Mutating a minibinder against a putative tRNA methyltransferase

The starting design is a 64-residue, four-helix minibinder that sits across several strands, a long loop and a short helical stretch of a putative tRNA (cytidine(34)-2'-O)-methyltransferase.

Target: MPQIVLVNPQIPPNTGNIARTCAATGTELHLVGPLGFEISDRYLKRAGLDYWPYVKFHYHDSIEVFQSVQKQRGGRCLGFSVRGDFNYINFEFQADDWLLFGSETAGLPAATLSTCDSTLYIPMYEPGVRSLNLSVSVAIGLFECRRQLGYLQ

Starting design: QSWEDYQSEEFRAFMRKNFKRVLKEFAEENGYEFEDDDDLEIIFLMNPKAFYDYAYEKWEEAQQ

This is the structural model for those sequences.
Amino acid sequence: MPQIVLVNPQIPPNTGNIARTCAATGTELHLVGPLGFEISDRYLKRAGLDYWPYVKFHYHDSIEVFQSVQKQRGGRCLGFSVRGDFNYINFEFQADDWLLFGSETAGLPAATLSTCDSTLYIPMYEPGVRSLNLSVSVAIGLFECRRQLGYLQ
Amino acid sequence: QSWEDYQSEEFRAFMRKNFKRVLKEFAEENGYEFEDDDDLEIIFLMNPKAFYDYAYEKWEEAQQ
């Protein structure tokens, strides 16, 4: 089963929606700090305290800590970026792939992208729309990966 | 404790049953005010390692 990695997430409703998706699919969810959450965010509409207990949850204090764990476990790091090299629909996923998604405001850091084994993009019909909501992008990438690997049967 | 320790079926079963209760206790002990589940989710997201370390300790105490 591929793993989802959120690098520097900053918007709690997106993370809560992603947690729900990961809980429902039995997918490991890794959050990589620093996290951008503040107590003032308590007033934002959110998806999901009820789902967190079911999430295979991992937290890493930094990208370097995550990379050490990932290298020990193996698999490929696949960075999702609007400037990725490959259309995700044409990419052949593997069961030990790590799907990395960046912060809502800045995406994946350039240093993180440069260390990925491959970078993927979600194609956009409208040139003026360059990215999707983080939780939507995660669901798209995860479910294509699951479709290819037979988890939707 | 490592994140692999938090993946054991026994601890995950404890968390499925007790997550919200333990999170309320964690929030109170650390001086957070909260009114609802949305507040608690934020407190968790601000402190994920500290909360899991706390929860794991509570699980271990319950096993004794």

From the binder's first helix, Trp3 and Gln7 meet the target strand running from Phe57 to Tyr59. The second helix lies over target Leu49 and Trp52 to Tyr54. The third follows the target loop from Phe37 to Leu49 and also reaches Trp52, while the fourth rests against target Phe57 and Tyr59.

All structures and effects here are computational predictions, untested by experiment. Each step mutates the best design so far, the template, and is compared with it.

We begin with Gln7Met in the first helix, where the glutamine hydrogen bonds to the backbone of target Phe57 and to His58. Computed binding goes down sharply, and the variant has no reliable placement on the target. Methionine is similar in length but lacks the amide, so the lost hydrogen bonds are the likely cause. The starting design remains the template.

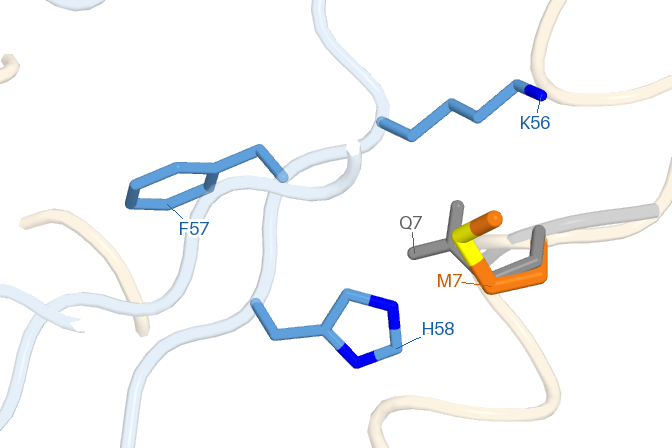
Gln7Met overlaid on the template's pose near target Lys56, Phe57 and His58, with the old side chain gray, the new one orange and target residues blue. Here and below, any dashes link polar atoms that lie close in one sampled model; some don't hold up in repeat predictions, and the text doesn't count them.

Asp39Thr, in the third helix, replaces an aspartate that forms a salt bridge with target Arg42. The modelled interaction gets stronger, and this becomes the template. Thr39 only grazes target Ile39, while binder Asp38 picks up target Lys45 and binder Leu45 loses target Pro12. The salt bridge appears dispensable, though these small shifts do not clearly explain the gain.

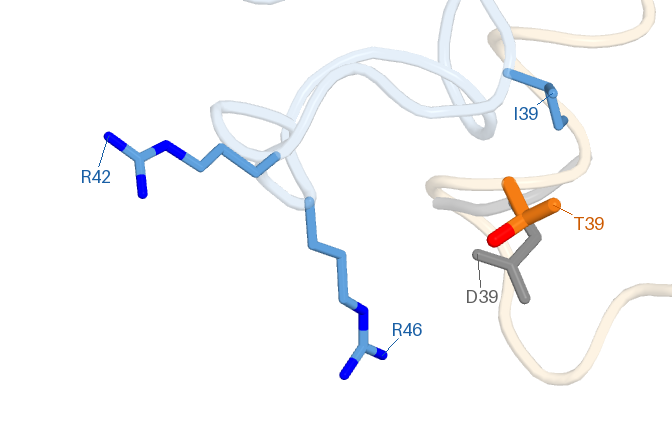
Asp39Thr with target Ile39, Arg42 and Arg46.

Glu41Arg alters a third-helix residue that lies against target Gly48, Leu49 and Trp52, hydrogen bonding to the Gly48 backbone and to Trp52. It is predicted to destabilize the complex severely and is dropped. No dependable pose emerges. Arginine is probably too long for this spot, and its side chain cannot accept hydrogen bonds as glutamate does.

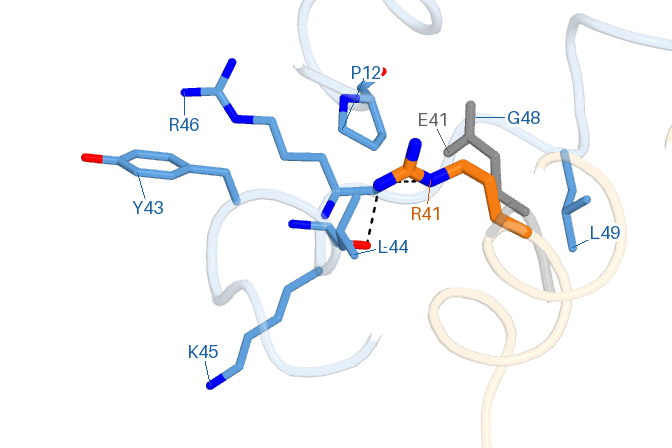
Glu41Arg among target Pro12, Tyr43 to Arg46, Gly48 and Leu49.

Trp3Leu + Gln7Ser shrinks both residues facing the target strand. Trp3 covers target Phe57, His58 and Tyr59 and bonds to the Tyr59 backbone, while Gln7 bonds to the Phe57 backbone. Computed binding goes down, so the template stays. Leu3 touches target His58, His60 and Val69, Ser7 scarcely reaches His58, and binder Lys49 gains target Tyr59. The new contacts presumably fail to repay the lost bonds to the strand.

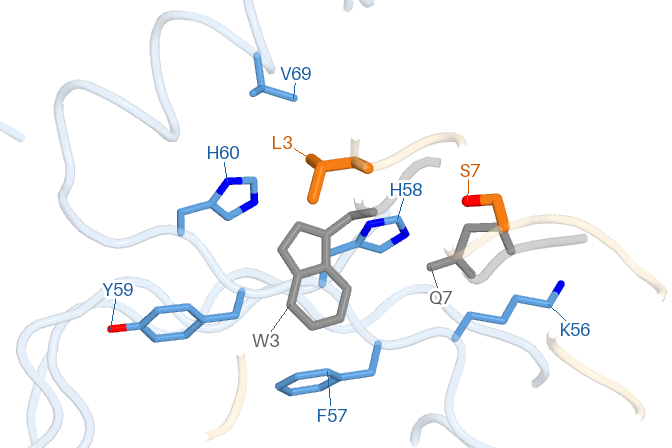
Trp3Leu + Gln7Ser beside target Lys56 to His60 and Val69.

Phe44Gly removes a third-helix ring that rests on target Trp52 and Phe57. The modelled interaction gets much weaker, and Phe44 is retained. The variant's position is uncertain, but glycine would be expected both to leave a hole beside the target's aromatic rings and to loosen the binder's helix.

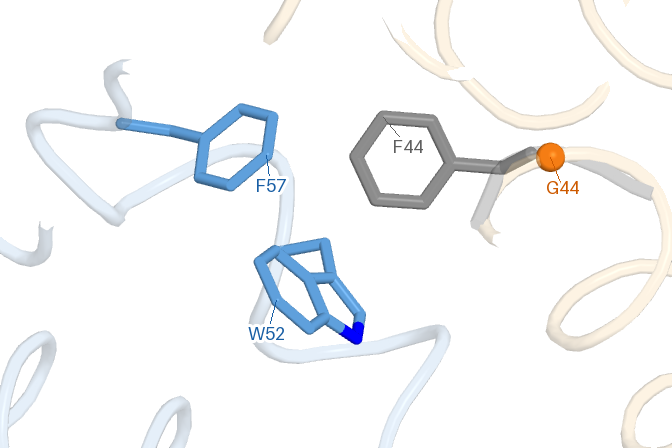
Phe44Gly with target Trp52 and Phe57.

In the second helix, Arg12Trp + Arg16Leu replaces two arginines. Arg12 bonds to the backbone of target Tyr54 and leans on Lys56, and Arg16 lies against Tyr54. Computed binding goes down steeply, and neither mutation is kept. Trp12 now touches target Tyr54, Val55 and Lys56, Leu16 touches target Pro53 and Tyr54, and binder Leu45 gains target Thr15. The added nonpolar contact may be a poor trade for the backbone hydrogen bond, although either mutation could be responsible.

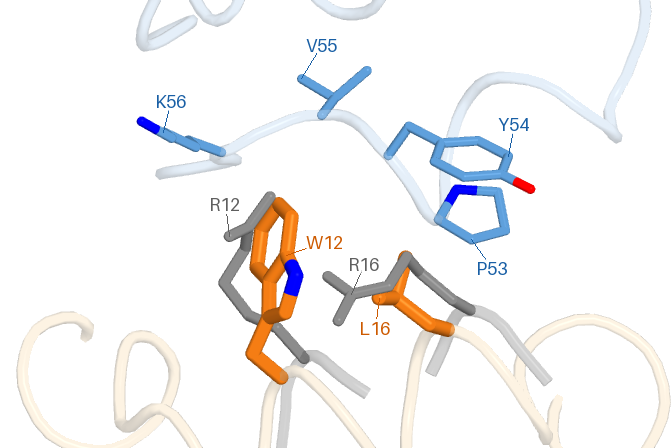
Arg12Trp + Arg16Leu against target Pro53 to Lys56.

Glu41Tyr + Phe44Val changes two neighbors of target Trp52, with Glu41 also holding target Gly48 and Leu49, and Phe44 meeting target Phe57. The pair is predicted to destabilize the complex greatly and is set aside. Without a trustworthy pose, crowding at 41 and lost aromatic packing at 44 are both plausible explanations.

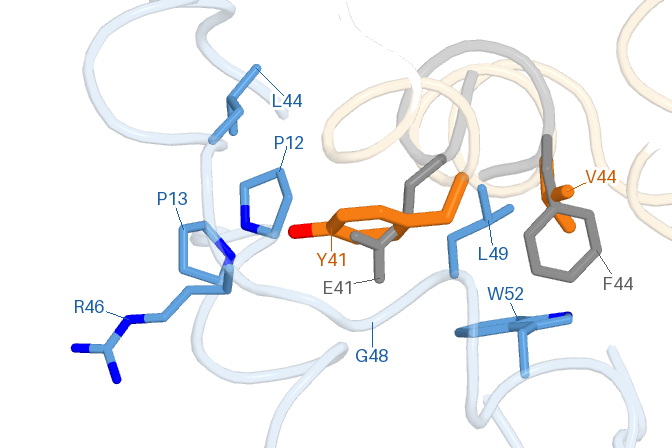
Glu41Tyr + Phe44Val near target Pro12, Pro13, Gly48, Leu49 and Trp52.

Arg16Gln + Glu41Thr changes the arginine on target Tyr54 and the glutamate bonded to target Gly48 and Trp52. Computed binding goes up, and both mutations enter the template. Gln16 still rests on Tyr54, while Thr41 contacts target Ala47 and bonds to the Leu49 backbone. Binder Tyr32 gains target Ile39, binder Ile42 gains target Glu38, and binder Lys20 loses its salt bridge to target Asp50. A short polar residue at 41 may let the loop fit more closely, but its contribution cannot be separated from that of Gln16.

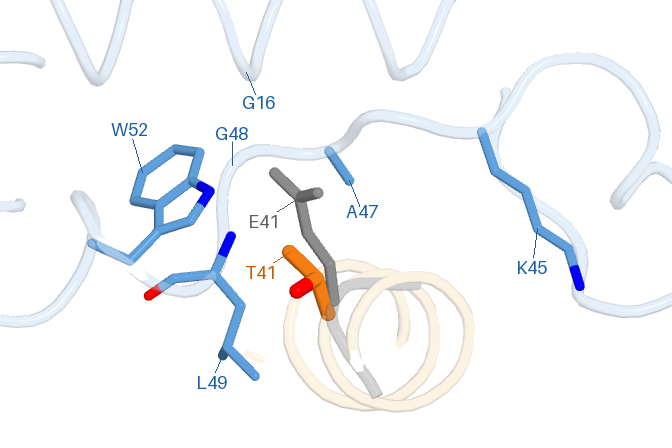
Glu41Thr with target Lys45, Ala47, Gly48, Leu49 and Trp52.

The next step, Phe44Val + Pro48Asp, involves the ring on target Trp52 and Phe57 and the fourth-helix proline on target Phe57 and Tyr59. The modelled interaction gets far weaker, leaving the template as it is. The binder cannot be placed with confidence. The pair probably thins the packing and also puts a charge against an aromatic surface.

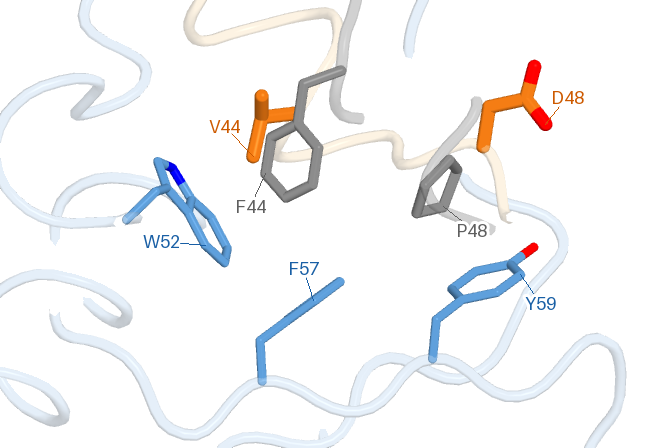
Phe44Val + Pro48Asp overlaid on the template's pose, with target Trp52, Phe57 and Tyr59.

Lys20Glu reverses the charge of a second-helix residue lying on target Leu49. Computed binding goes down, and the mutation is discarded. Glu20 still touches Leu49, so the contacts offer no explanation. One possibility is that more negative charge is unwelcome where binder Asp37 already sits close to target Asp50.

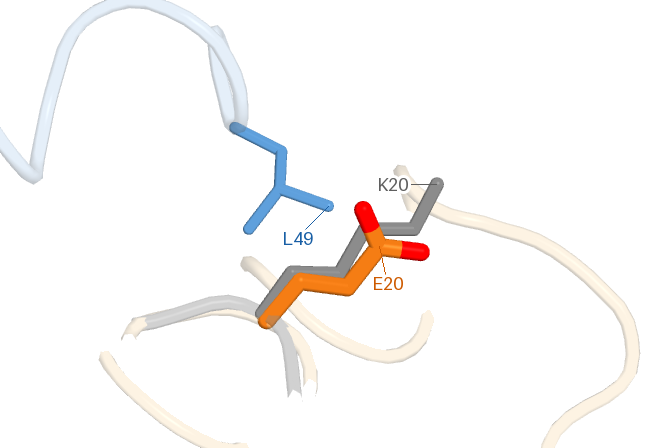
Lys20Glu beside target Leu49.

Asp38Lys + Thr39Ala falls near the start of the third helix. Asp38 touches target Lys45 and Arg46 and bonds to the Ala47 backbone, whereas Thr39 just brushes target Ile39. This is predicted to destabilize the complex strongly, and the template stands. No well-defined arrangement results. A lysine facing two basic target residues is the natural suspect, though the alanine is not tested alone.

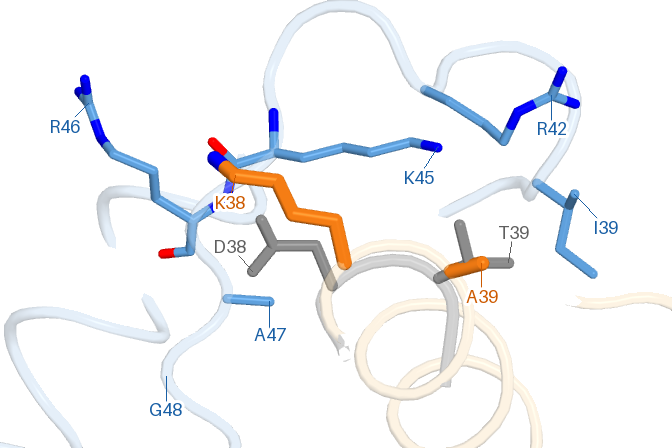
Asp38Lys + Thr39Ala overlaid on the template's pose, with target Ile39, Arg42 and Lys45 to Gly48.

In Arg12Gly + Leu45Met, the arginine is the one on target Tyr54 and Lys56, and the leucine sits against target Phe37 and Trp52. Computed binding goes down a long way, so neither is carried forward. The docking becomes uncertain. Glycine would remove the arginine's contacts and could weaken the second helix, while methionine may fit the aromatic patch less well.

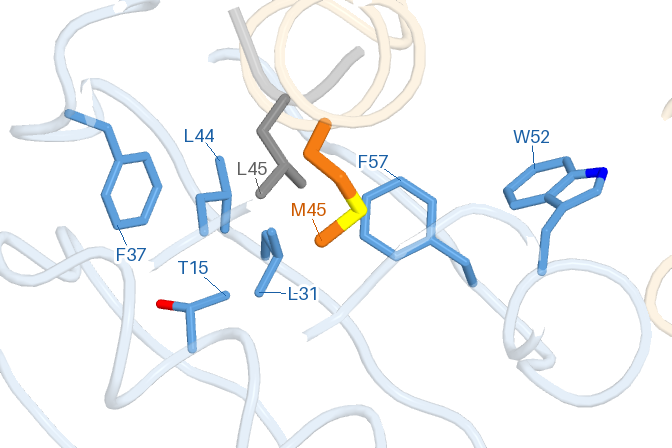
Leu45Met among target Thr15, Leu31, Phe37, Leu44, Trp52 and Phe57.

Asp37Gly + Thr41Met replaces the aspartate that touches target Leu49 near Asp50, along with the threonine on target Ala47 and the Leu49 backbone. The modelled interaction gets much weaker, and the template is unchanged. There is no credible pose to inspect. Any relief of charge repulsion is perhaps outweighed by a more flexible helix or by a longer, nonpolar side chain at 41.

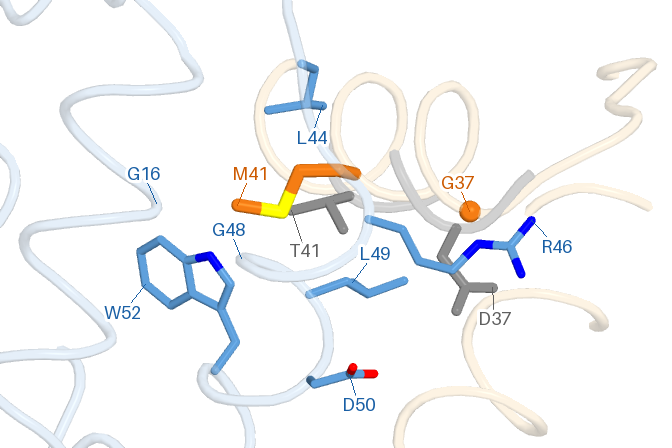
Asp37Gly + Thr41Met near target Arg46, Gly48, Leu49, Asp50 and Trp52.

Phe44Leu + Met46Thr trims the ring on target Trp52 and Phe57 and the methionine on target Glu38 and Ile39. Computed binding goes down heavily, and the pair is rejected. Leu44 keeps only Trp52, Thr46 keeps only Ile39, and binder Ile42 loses target Glu38. Together with the other substitutions at 44, this suggests that it takes a large ring to span Trp52 and Phe57, though Thr46 may share the blame.

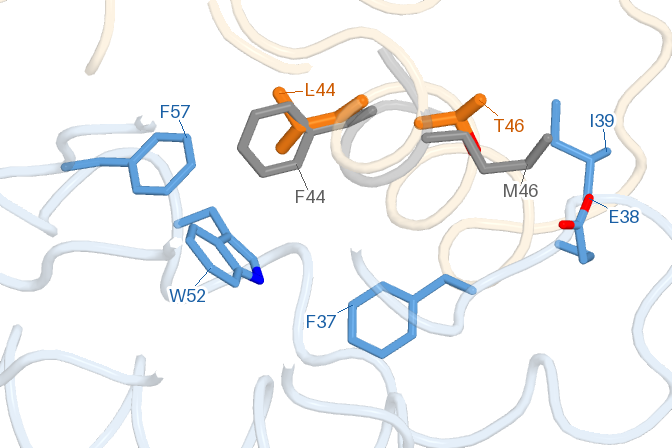
Phe44Leu + Met46Thr with target Phe37, Glu38, Ile39, Trp52 and Phe57.

Pro48Ile changes just the proline on target Phe57 and Tyr59. It is predicted to destabilize the complex by a wide margin, so proline stays. Ile48 touches the same residues, but elsewhere binder Gln7 loses its bond to target His58, binder Arg12 its bond to the target Tyr54 backbone, and binder Tyr32 its contact with target Ile39. Proline's compact, rigid shape may help seat the whole binder.

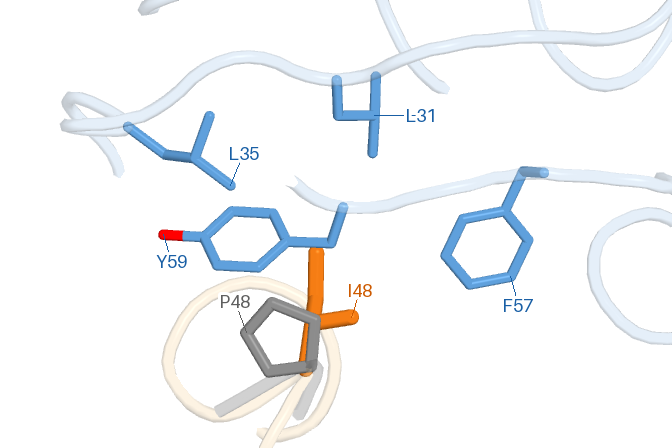
Pro48Ile with target Leu31, Leu35, Phe57 and Tyr59.

Gln7Phe + Leu45Val exchanges the glutamine bonded to target Phe57 and His58 and the leucine on target Phe37 and Trp52. The modelled interaction gets far weaker, and both are dropped. The binder finds no convincing position. Like methionine, phenylalanine cannot reproduce the amide's hydrogen bonds, and valine may be too short to fill the space at 45.

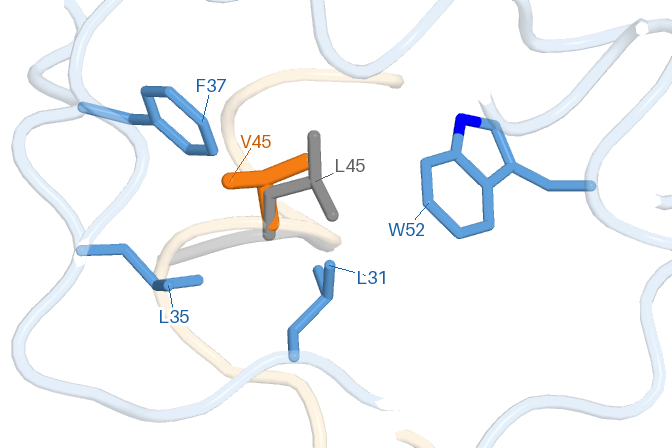
Leu45Val overlaid on the template's pose, with target Leu31, Leu35, Phe37 and Trp52.

Lys20Val + Asp36Asn alters the lysine on target Leu49 and a loop aspartate that only skims target Lys45. The pair is predicted to stabilize the complex and joins the template. Val20 keeps the Leu49 contact, and Asn36 has no consistent partner on the target. Valine may suit the leucine's nonpolar surface, or removing the charge at 36 may help indirectly; the contacts do not settle it.

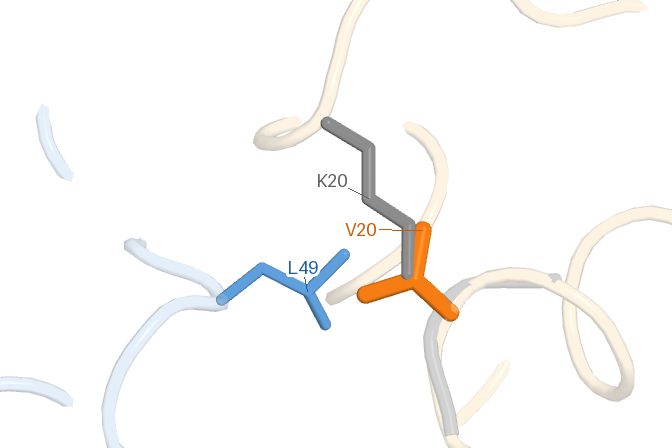
Lys20Val beside target Leu49.

Arg12Glu + Met46Tyr replaces the arginine on target Tyr54 and Lys56 and the methionine on target Ile39. Computed binding goes down sharply, and the template is kept. The predicted placement is unreliable. A glutamate side chain cannot donate the arginine's hydrogen bond to the backbone, and tyrosine may be too bulky beside the target loop.

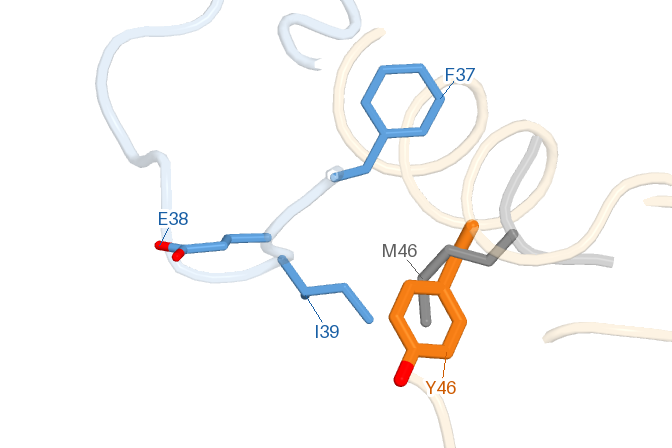
Met46Tyr with target Phe37, Glu38 and Ile39.

The best design overall carries Arg16Gln + Lys20Val + Asp36Asn + Asp39Thr + Glu41Thr. Its computed binding is far stronger than that of the starting design, and its interface is predicted with confidence.

Final design: QSWEDYQSEEFRAFMQKNFVRVLKEFAEENGYEFENDDTLTIIFLMNPKAFYDYAYEKWEEAQQ

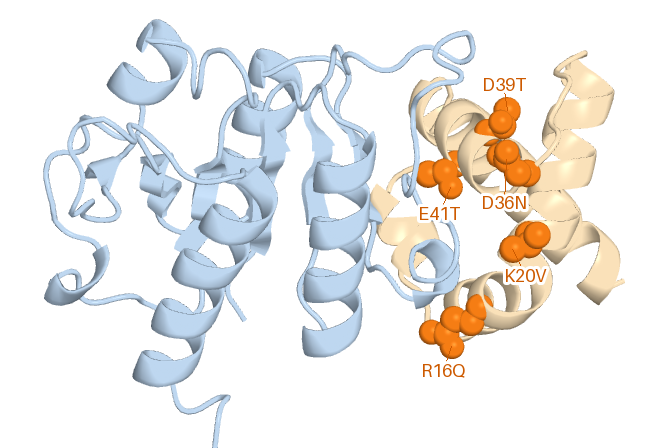
The whole final complex, with the target pale blue, the binder pale orange and side chains that differ from the start as orange spheres.

For this target, the predictions favor a closely fitted nonpolar center: Phe44 spanning target Trp52 and Phe57, Pro48 on target Phe57 and Tyr59, and probably Leu45 on target Phe37 and Trp52. Around it they favor hydrogen bonds to the target's backbone, from Gln7 and Trp3 to the strand, Arg12 to Tyr54, and Asp38 and Thr41 to the loop around Gly48. Single mutations show the importance of binder positions 7, 41, 44 and 48, whereas the case for 3, 12, 38 and 45 rests on pairs. Binder Phe19, Leu40, Ile42 and Tyr52 add packing but are never varied.

The predictions also favor several smaller or neutral replacements for charged residues: threonine at 39, threonine at 41 together with glutamine at 16, and valine at 20 together with asparagine at 36. They argue against shrinking Phe44, replacing Pro48, giving up the hydrogen-bonding side chains at 7 and 12, and placing arginine or probably other bulky residues at 41. Negative charge at 20 is also disfavored, as is, less certainly, positive charge at 38 beside target Lys45 and Arg46.